The starting design is a 79-residue, three-helix minibinder, modelled against a DUF4440 domain-containing protein from Sphingomonadaceae.

Target: MAADPCIDDVKRLEGEWRDALFKKDEAALRRLIHPEFKLVGIRSSGSIAVDLEGWIEALQRMDVASLDVRVTDCVCLDNLLVATVDARWKVRYLGQLIDERVLLTDVWVCCEGDWQVVRRHSSPVPPGVHLGEES

Starting binder: MTKEEKLKEFREKLKEAKKDYLFLLVAGADPVEFVKKLIKAIGGFTPEEEKEFEEEAREVFKEARKEQEERMRRRRRRR

Predicted structure:
Amino acid sequence: MAADPCIDDVKRLEGEWRDALFKKDEAALRRLIHPEFKLVGIRSSGSIAVDLEGWIEALQRMDVASLDVRVTDCVCLDNLLVATVDARWKVRYLGQLIDERVLLTDVWVCCEGDWQVVRRHSSPVPPGVHLGEES
Amino acid sequence: MTKEEKLKEFREKLKEAKKDYLFLLVAGADPVEFVKKLIKAIGGFTPEEEKEFEEEAREVFKEARKEQEERMRRRRRRR
């Protein structure tokens, strides 16, 4: 892991996604997110799924105070990058501050020289739970 | 703030949260847990009322989930 330039590529891609989201840059998001993308996970009411168009729709309603993204681990193959991400979302909404830590697994694929995320698994982290160390 | 005004505030915010279901998911939130925090922030409800509002929220987000699943299914048919 230590000498693999893969982690730098993953950090760059995740950073570009964070920046596009923070800036509400729809064009950048459509370049970074694969057309077959889904965000998946579990919430108290059951499983969730959000596709690319749902992500774009959600973006337009956000008032993001901060979004911290830390890549803590990765697996890199020729046309595939898998990232483990420790993220923290702070978003102002309905008079409240949403402050959520989320453990993410992101799968990126290289298509025609461009990297696009095809899957995100989102696991909200309960208060007081520590995530793995940063790599 | 009267009890009636608190109820109106809750109903309005729940309606907004339903419309913003996808945003809550993307931000890493659990929609029901968010509404529970909202109930506490408004305040002045009994535990029984809070439980009733929580159950209402569960039904609201179940409906939102069904609506979004249908929208995604329609998009896939067009591809």
């Amino acid at each position: 892991m230590a000498a693999d330039p893969c982690i730098d590529d993953v950090k760059r891609l995740e950073g570009e996604w964070r920046d596009a989201l923070f800036k509400k840059d729809e064009a950048a998001l459509r370049r970074l997110i694969h057309p077959e993308f889904k965000l998946v996970g579990i919430r108290s009411s059951g499983s969730i799924a959000v596709d690319l168009e749902g992500w774009i729709e959600a973006l337009q309603r956000m008032d993001v105070a901060s979004l911290d993204v830390r890549v803590t681990d990765c697996v890199c193959l020729d046309n595939l990058l898998v990232a483990t991400v420790d993220a923290r979302w702070k978003v102002r909404y309905l008079g409240q501050l949403i402050d959520e830590r989320v453990l993410l697994t992101d799968v990126w694929v290289c298509c025609e020289g461009d990297w696009q995320v095809v899957r995100r698994h989102s696991s909200p982290v309960p208060p007081g739970v520590h995530l793995g160390e940063e790599s | 703030m009267t009890k009636e005004e608190k109820l109106k505030e809750f109903r309005e915010k729940l309606k907004e949260a339903k419309k913003d279901y996808l945003f809550l998911l993307v931000a890493g939130a659990d929609p029901v847990e968010f509404v529970k925090k909202l109930i506490k922030a408004i305040g002045g409800f009994t535990p029984e009322e809070e439980k009733e509002f929580e159950e209402e929220a569960r039904e609201v987000f179940k409906e939102a989930r069904k609506e979004q699943e249908e929208r995604m299914r329609r998009r896939r048919r067009r591809r």

Binder helix 1 lays L22, F23, L25 and V26 across a largely hydrophobic target surface that includes V50, W55, A58, M62 and V91. Binder D20 pairs with target R61 and hydrogen-bonds to target Y93. The following loop meets target R43 and S44, and F34 on helix 2 rests against target Y93, L94, Q96 and I98. Helix 3 adds salt bridges to target D51 and E57.

All structures and binding outcomes here are computed, and none has been measured. Each step mutates the parent sequence, meaning the best binder so far.

Step 1 is K37→Q/R65→K. K37 only grazes target E100, while R65 hydrogen-bonds to the side chain and backbone of target S47. Following these mutations, the complex is predicted to be more stable. Q37 hydrogen-bonds to target Q96 and the L97 backbone, and K65 keeps the S47 backbone bond. The amide may suit this strand better than lysine, though either mutation could be responsible. Both enter the parent sequence.

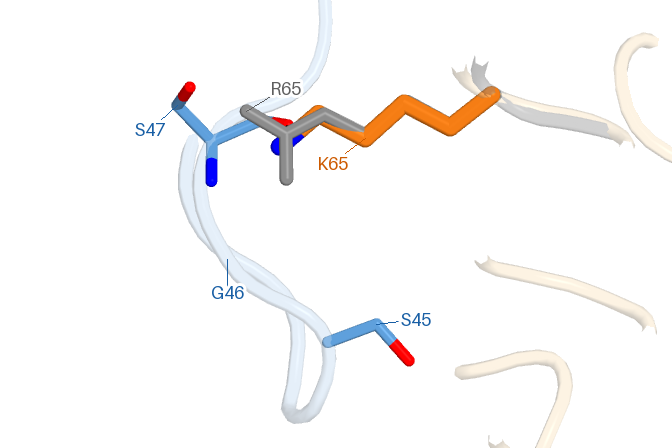
R65→K beside target S45, G46 and S47, with the old side chain gray, the new one orange and target residues blue. Only one of the repeated predictions is pictured each time, with dashes for its possible hydrogen bonds; the text follows the consensus of the predictions, so the two can differ.

Step 2 is A27→W/G28→Y. Both small residues make only glancing contacts, A27 near target W89 and V91, G28 near target R43 and P124. The variant looks, in prediction, like a worse binder than the parent sequence. W27 reaches target L59, M62 and L67, and Y28 meets target I98, but binder L25 and V26 lose contacts. The rings probably displace their neighbours.

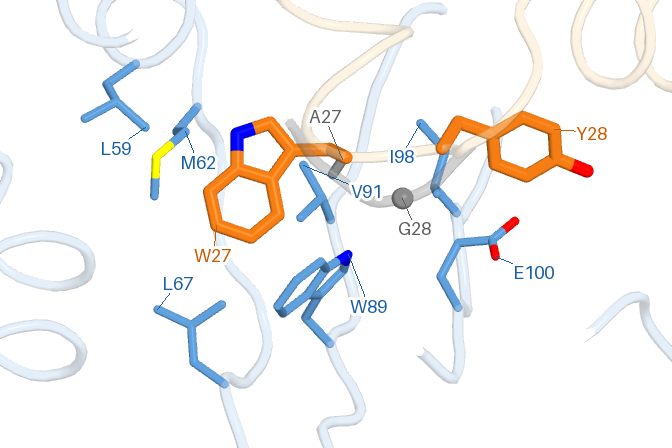
A27→W/G28→Y with target M62, W89, V91 and I98.

Step 3 is K13→V/L38→W. Both original residues touch target L94, and L38 also touches target Q96. Under this pair, predicted binding is worse. V13 hardly reaches L94. W38 keeps leucine's partners, but binder F34 and Q37 lose Q96, suggesting crowding.

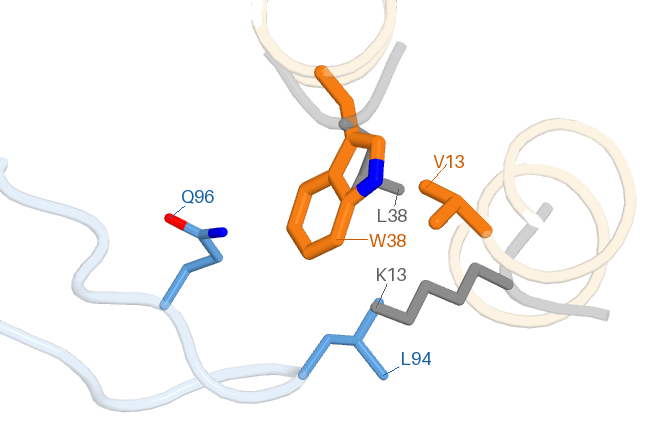
K13→V/L38→W with target L94 and Q96.

Step 4 is A17→Q/R79→D. A17 sits just within reach of target Y93 and L94, and R79 forms a salt bridge with target E36. The resulting complex is computed to be less stable. Q17 adds nothing, D79 has no lasting partner, and binder E16 loses Y93 and L94. Disturbance of helix 1 or the reversed terminal charge could explain it.

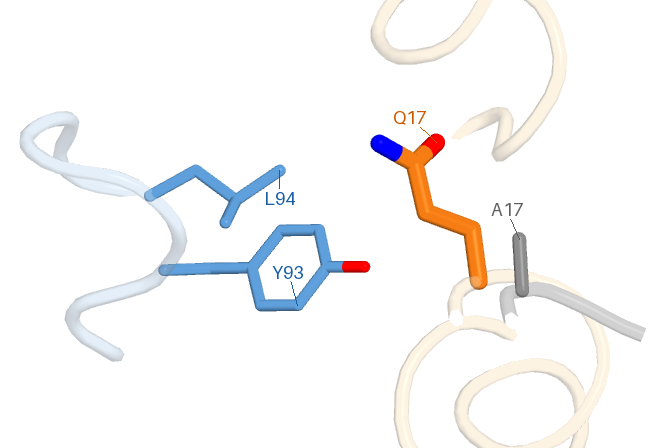
A17→Q near target Y93 and L94, with the old binder laid onto the new pose.

Step 5 is L38→N/R79→V, replacing the leucine against target L94 and Q96 and the arginine paired with target E36. This variant is predicted to bind less well than the parent sequence. N38 hydrogen-bonds to Q96 but leaves L94, as does binder F34, and V79 makes no stable contact. A polar bond may be poor compensation for hydrophobic cover.

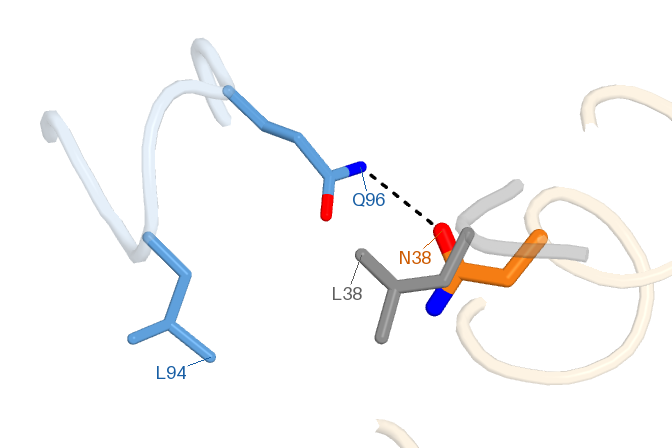
L38→N beside target L94 and Q96.

Step 6 is F23→Y/M72→Y. F23 contacts target A58, R61, M62, V91 and Y93, and M72 lies along target A49, V50 and D51. With these tyrosines, modelled binding is worse. Y23 loses V91, while Y72 trades A49 and V50 for target K38. Rigid, hydroxyl-bearing rings may fit these nonpolar patches poorly.

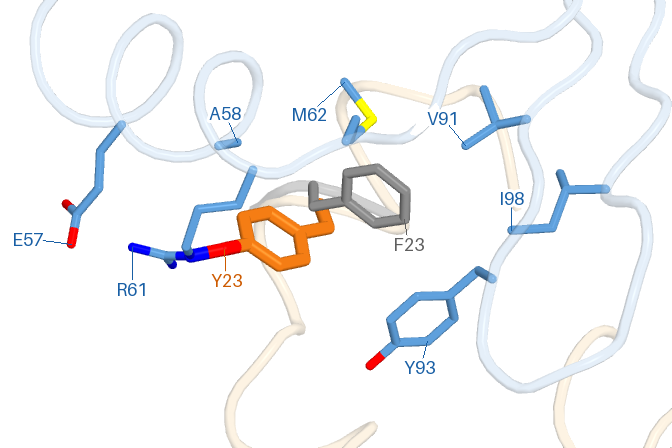
F23→Y among target A58, R61, M62, V91 and Y93.

Step 7 is L25→E/A41→Q. L25 covers target I48 and V50 and bonds through its backbone to target R43. A41 skims target Q96. Following the change, the complex is expected to be less stable. E25 gains a salt bridge to R43 and Q41 bonds to the target G95 backbone, but position 25 leaves V50, and binder A29 and D30 lose bonds to the target backbone or R43. The new charge pair may cost more than it supplies.

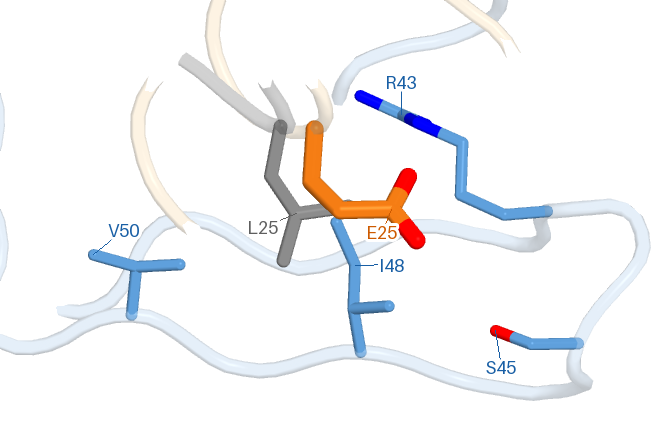
L25→E with target R43, I48 and V50.

Step 8 is E16→V/D20→Y. Both acids form salt bridges with target R61 and hydrogen-bond to target Y93, E16 through a backbone bond. The variant looks like a weaker binder than the parent sequence in the model. V16 and Y20 still touch Y93, but the salt bridges are gone. Target R61 probably prefers a nearby carboxylate.

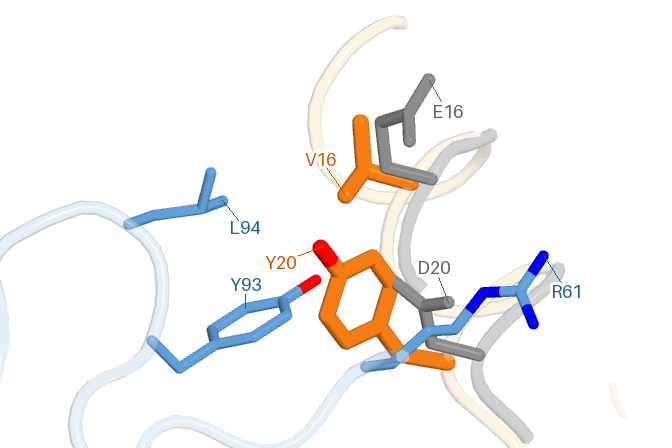
E16→V/D20→Y with target R61, Y93 and L94.

Step 9 is V26→A/R79→Y. V26 nestles against target W55, A58 and M62, and R79 pairs with target E36. Under these mutations, computed binding is worse. A26 retains only W55, and Y79 finds no lasting partner. Alanine likely underfills the hydrophobic hollow.

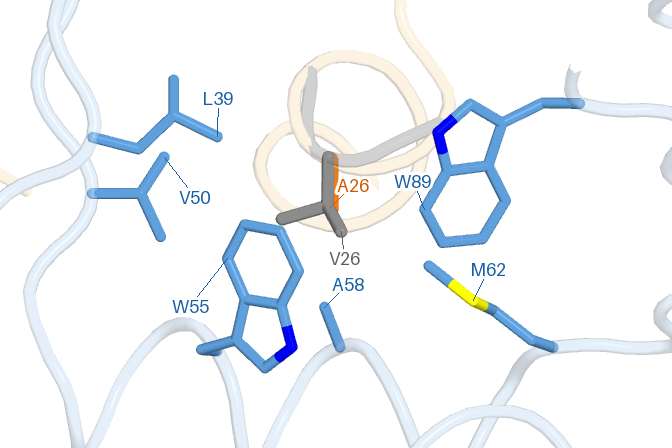
V26→A facing target W55, A58 and M62.

Step 10 is K13→W/A27→L. K13 leans on target L94, and A27 lightly brushes target W89, V91 and E100. The mutated complex is predicted to be less stable. W13 keeps L94 and L27 meets those target residues more fully, yet binder Q37 loses its backbone bond to target L97. As in step 2, bulk at 27 may shift the surrounding interface.

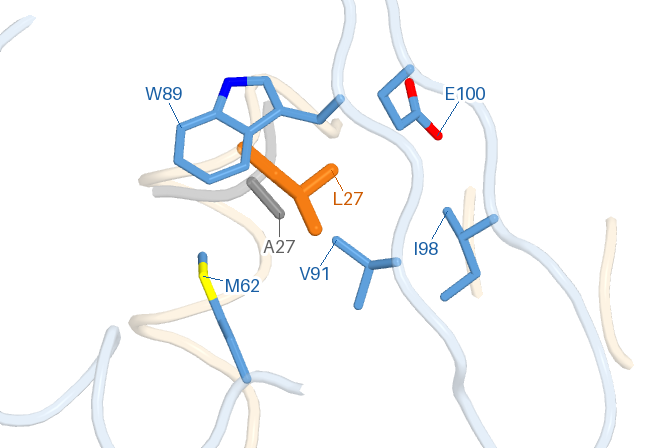
A27→L with target W89, V91 and E100.

Step 11 is V26→L/F34→L. V26 occupies the hollow at target W55, A58 and M62, while F34 spans target Y93, L94, Q96 and I98. The variant is modelled as a far worse binder than the parent sequence. L26 swaps A58 for target V50, L34 loses L94, and binder F23 leaves target A58 and R61. Shape seems to matter here even when hydrophobicity is conserved.

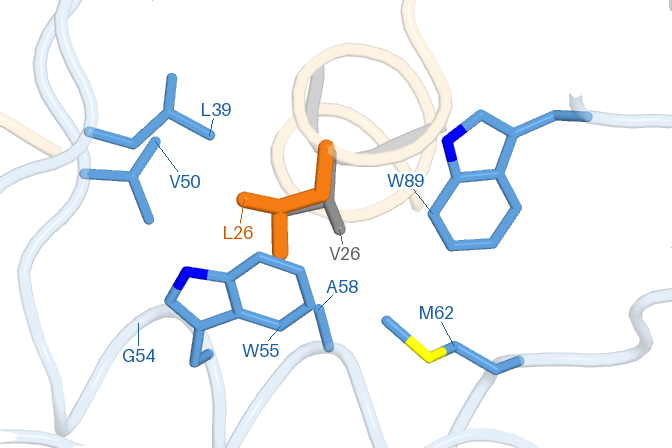
V26→L among target V50, W55, A58 and M62.

Step 12 is D20→F/R71→Q. D20 bonds to target R61 and Y93, and R71 forms a salt bridge with target E57. With this pair, predicted binding is much worse. F20 lies against R61 and Y93 without polar bonds, and Q71 scarcely reaches E57. Removing charge pairing at both sites plausibly explains the large drop.

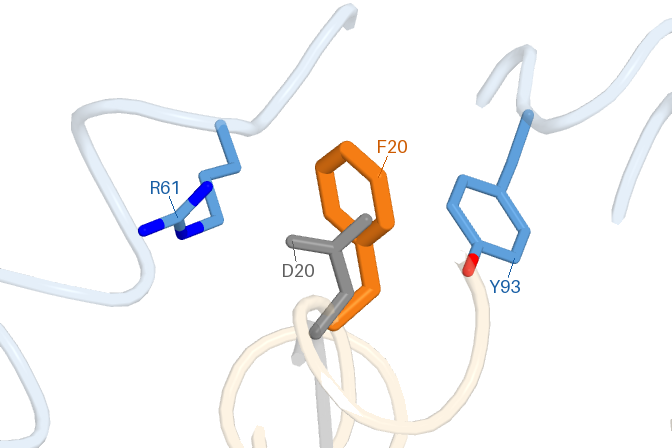
D20→F beside target R61 and Y93.

Step 13 is K13→L/A41→L. K13 contacts target L94, and A41 is marginally within reach of target Q96. Following these mutations, the modelled complex is less stable. The leucines add no contacts, while binder Q37 loses Q96 and L97 altogether. L41, a helical turn away, may disturb it.

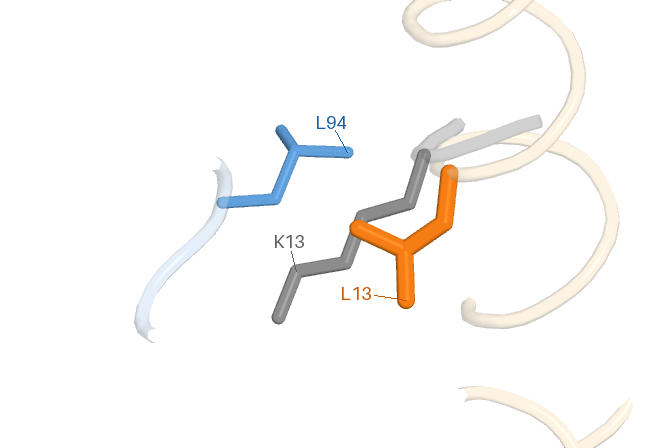
K13→L beside target L94.

Step 14 is F23→L/A27→S. F23 touches target A58, R61, M62, V91 and Y93, and A27 sits loosely near V91. The variant looks, by prediction, like a better binder than the parent sequence. L23 keeps R61, M62 and Y93, and S27 now meets V91. Binder V26 regains target W89, and binder P31 reaches target R43. A smaller residue at 23 may let the helix settle, though the mutations are not tested separately. Both join the parent sequence.

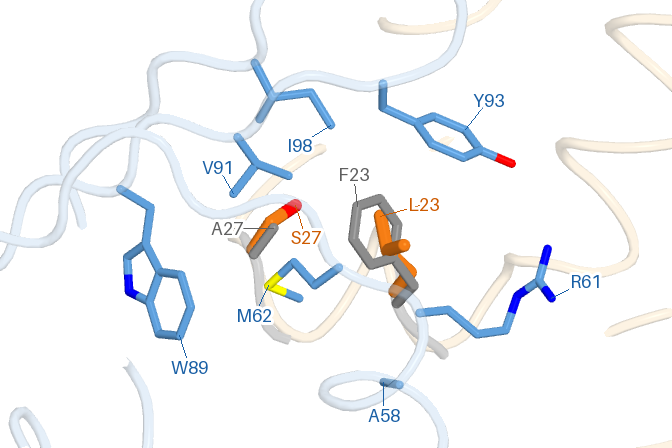
F23→L/A27→S with target R61, M62, W89, V91 and Y93.

Step 15 is D20→W/K65→S. D20 still bonds to target R61 and Y93, and K65 to the target S47 backbone. Under these mutations, binding is expected to be far worse. W20 touches its partners without polar bonds, S65 falls out of contact, and binder K13 loses target L94. Every aromatic tried at 20 accompanies a predicted loss, suggesting that a ring cannot replace the carboxylate.

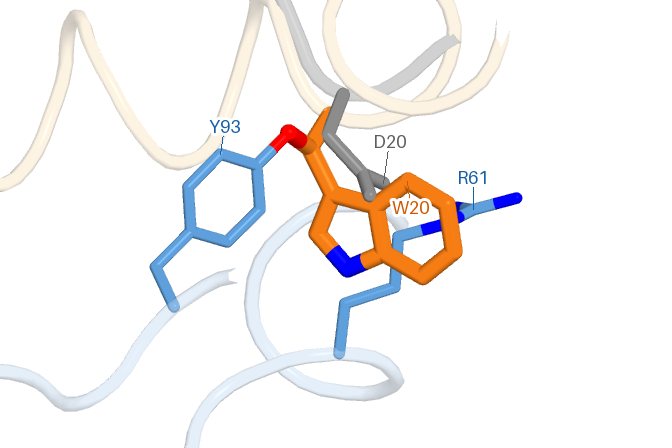
D20→W with target R61 and Y93.

Step 16 is K13→L/Q37→M. In the current parent sequence, K13 touches target L94 and hydrogen-bonds to its backbone, while Q37 hydrogen-bonds to target Q96. The new complex is computed to be about equally stable. L13 and M37 keep the same partners without those bonds, which therefore appear dispensable. This points tentatively to A41→L as the problem in step 13. The parent sequence stays.

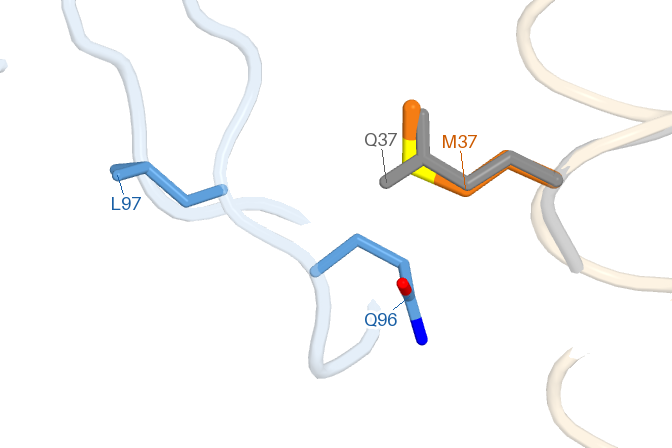
Q37→M near target Q96 and L97.

Step 17 is F34→M/A41→V. F34 bridges target Y93, L94, Q96 and I98, and A41 grazes Q96. This variant is predicted to be a poorer binder than the parent sequence. V41 now touches Q96, but M34 retains only Y93. Methionine probably lacks the broad face needed to cover this patch.

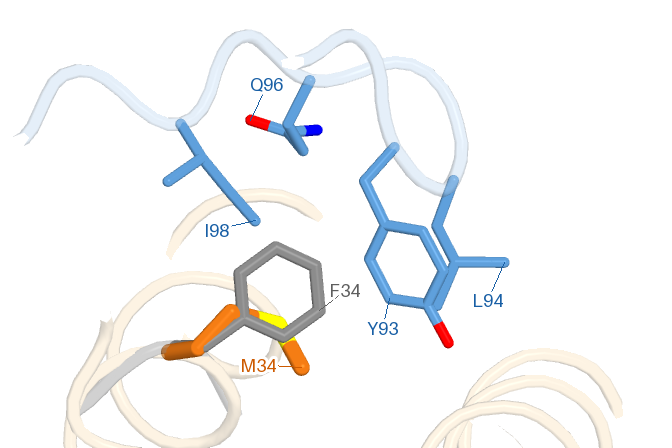
F34→M with target Y93, L94, Q96 and I98.

Step 18 is F34→Y/R79→K, changing the same bridging ring and the partner of target E36. With these conservative swaps, modelled binding is worse. Y34 holds only target Y93, K79 has no stable contact, and binder Q37 loses target Q96. The added hydroxyl may force the ring out of position.

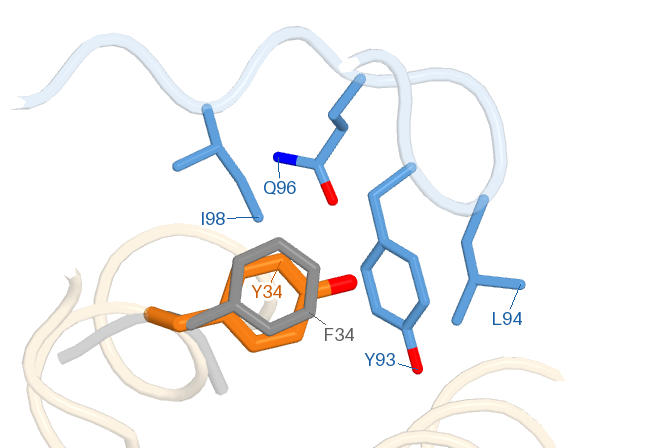
F34→Y with target Y93, L94, Q96 and I98.

Step 19 is L7→I/R78→G. Neither original residue makes lasting contact with the target. Following these mutations, predicted stability of the complex is about the same. The replacements also stay clear of the target. Binder K13 loses target L94 and R79 loses target E36 at no evident cost, so that salt bridge alone may not explain the earlier losses involving position 79. The parent sequence stays.

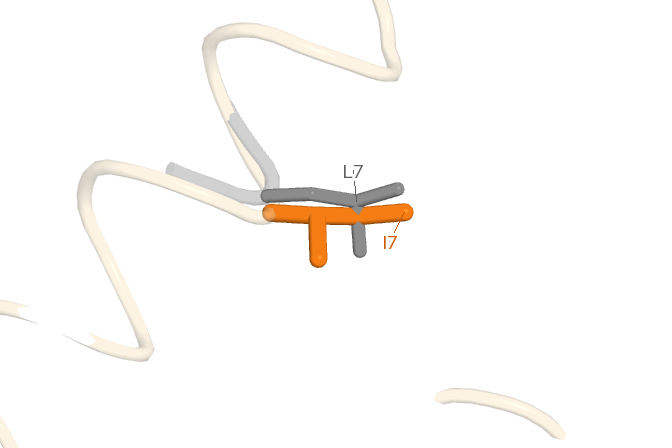
L7→I, with no target residue close enough to be drawn.

The best design is the step 14 sequence, carrying F23→L/A27→S/K37→Q/R65→K. It is predicted to bind far better than the start, with a confidently modelled interface.

Final binder: MTKEEKLKEFREKLKEAKKDYLLLLVSGADPVEFVKQLIKAIGGFTPEEEKEFEEEAREVFKEAKKEQEERMRRRRRRR

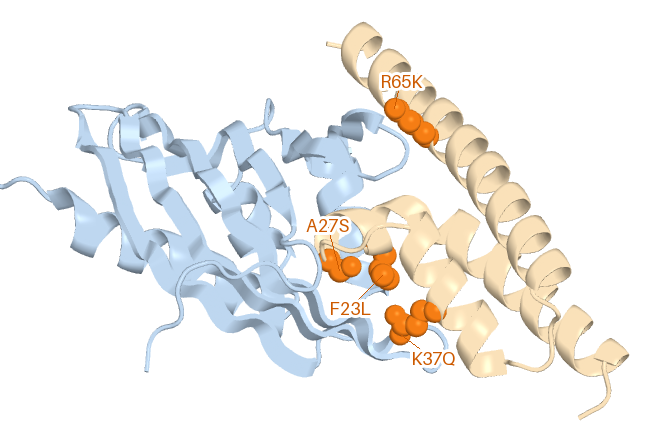
The whole final complex, with the target pale blue, the binder pale orange and side chains that differ from the start as orange spheres.

For this target, the predictions favor a closely fitted hydrophobic centre with polar partners around it, although paired mutations make each assignment an inference. On binder helix 1, they favor leucine at 23 against target M62 and Y93, leucine at 25 over target I48 and V50, valine at 26 against target W55 and A58, and a small residue such as serine at 27. On helix 2, they favor phenylalanine at 34 across the target Y93–I98 patch, leucine at 38 and alanine at 41. Position 37 accepts glutamine or methionine beside target Q96.

Around that centre, they favor aspartate at binder position 20 for target R61 and Y93, arginine at 71 for target E57, lysine at 65 for the target S47 backbone, and methionine at 72 along target A49 and V50. They disfavor aromatics at 20, bulk at 27 and 28, charge at 25, and the tested replacements of V26 and F34. Added contacts offer little predicted benefit when they cost neighbouring residues their own.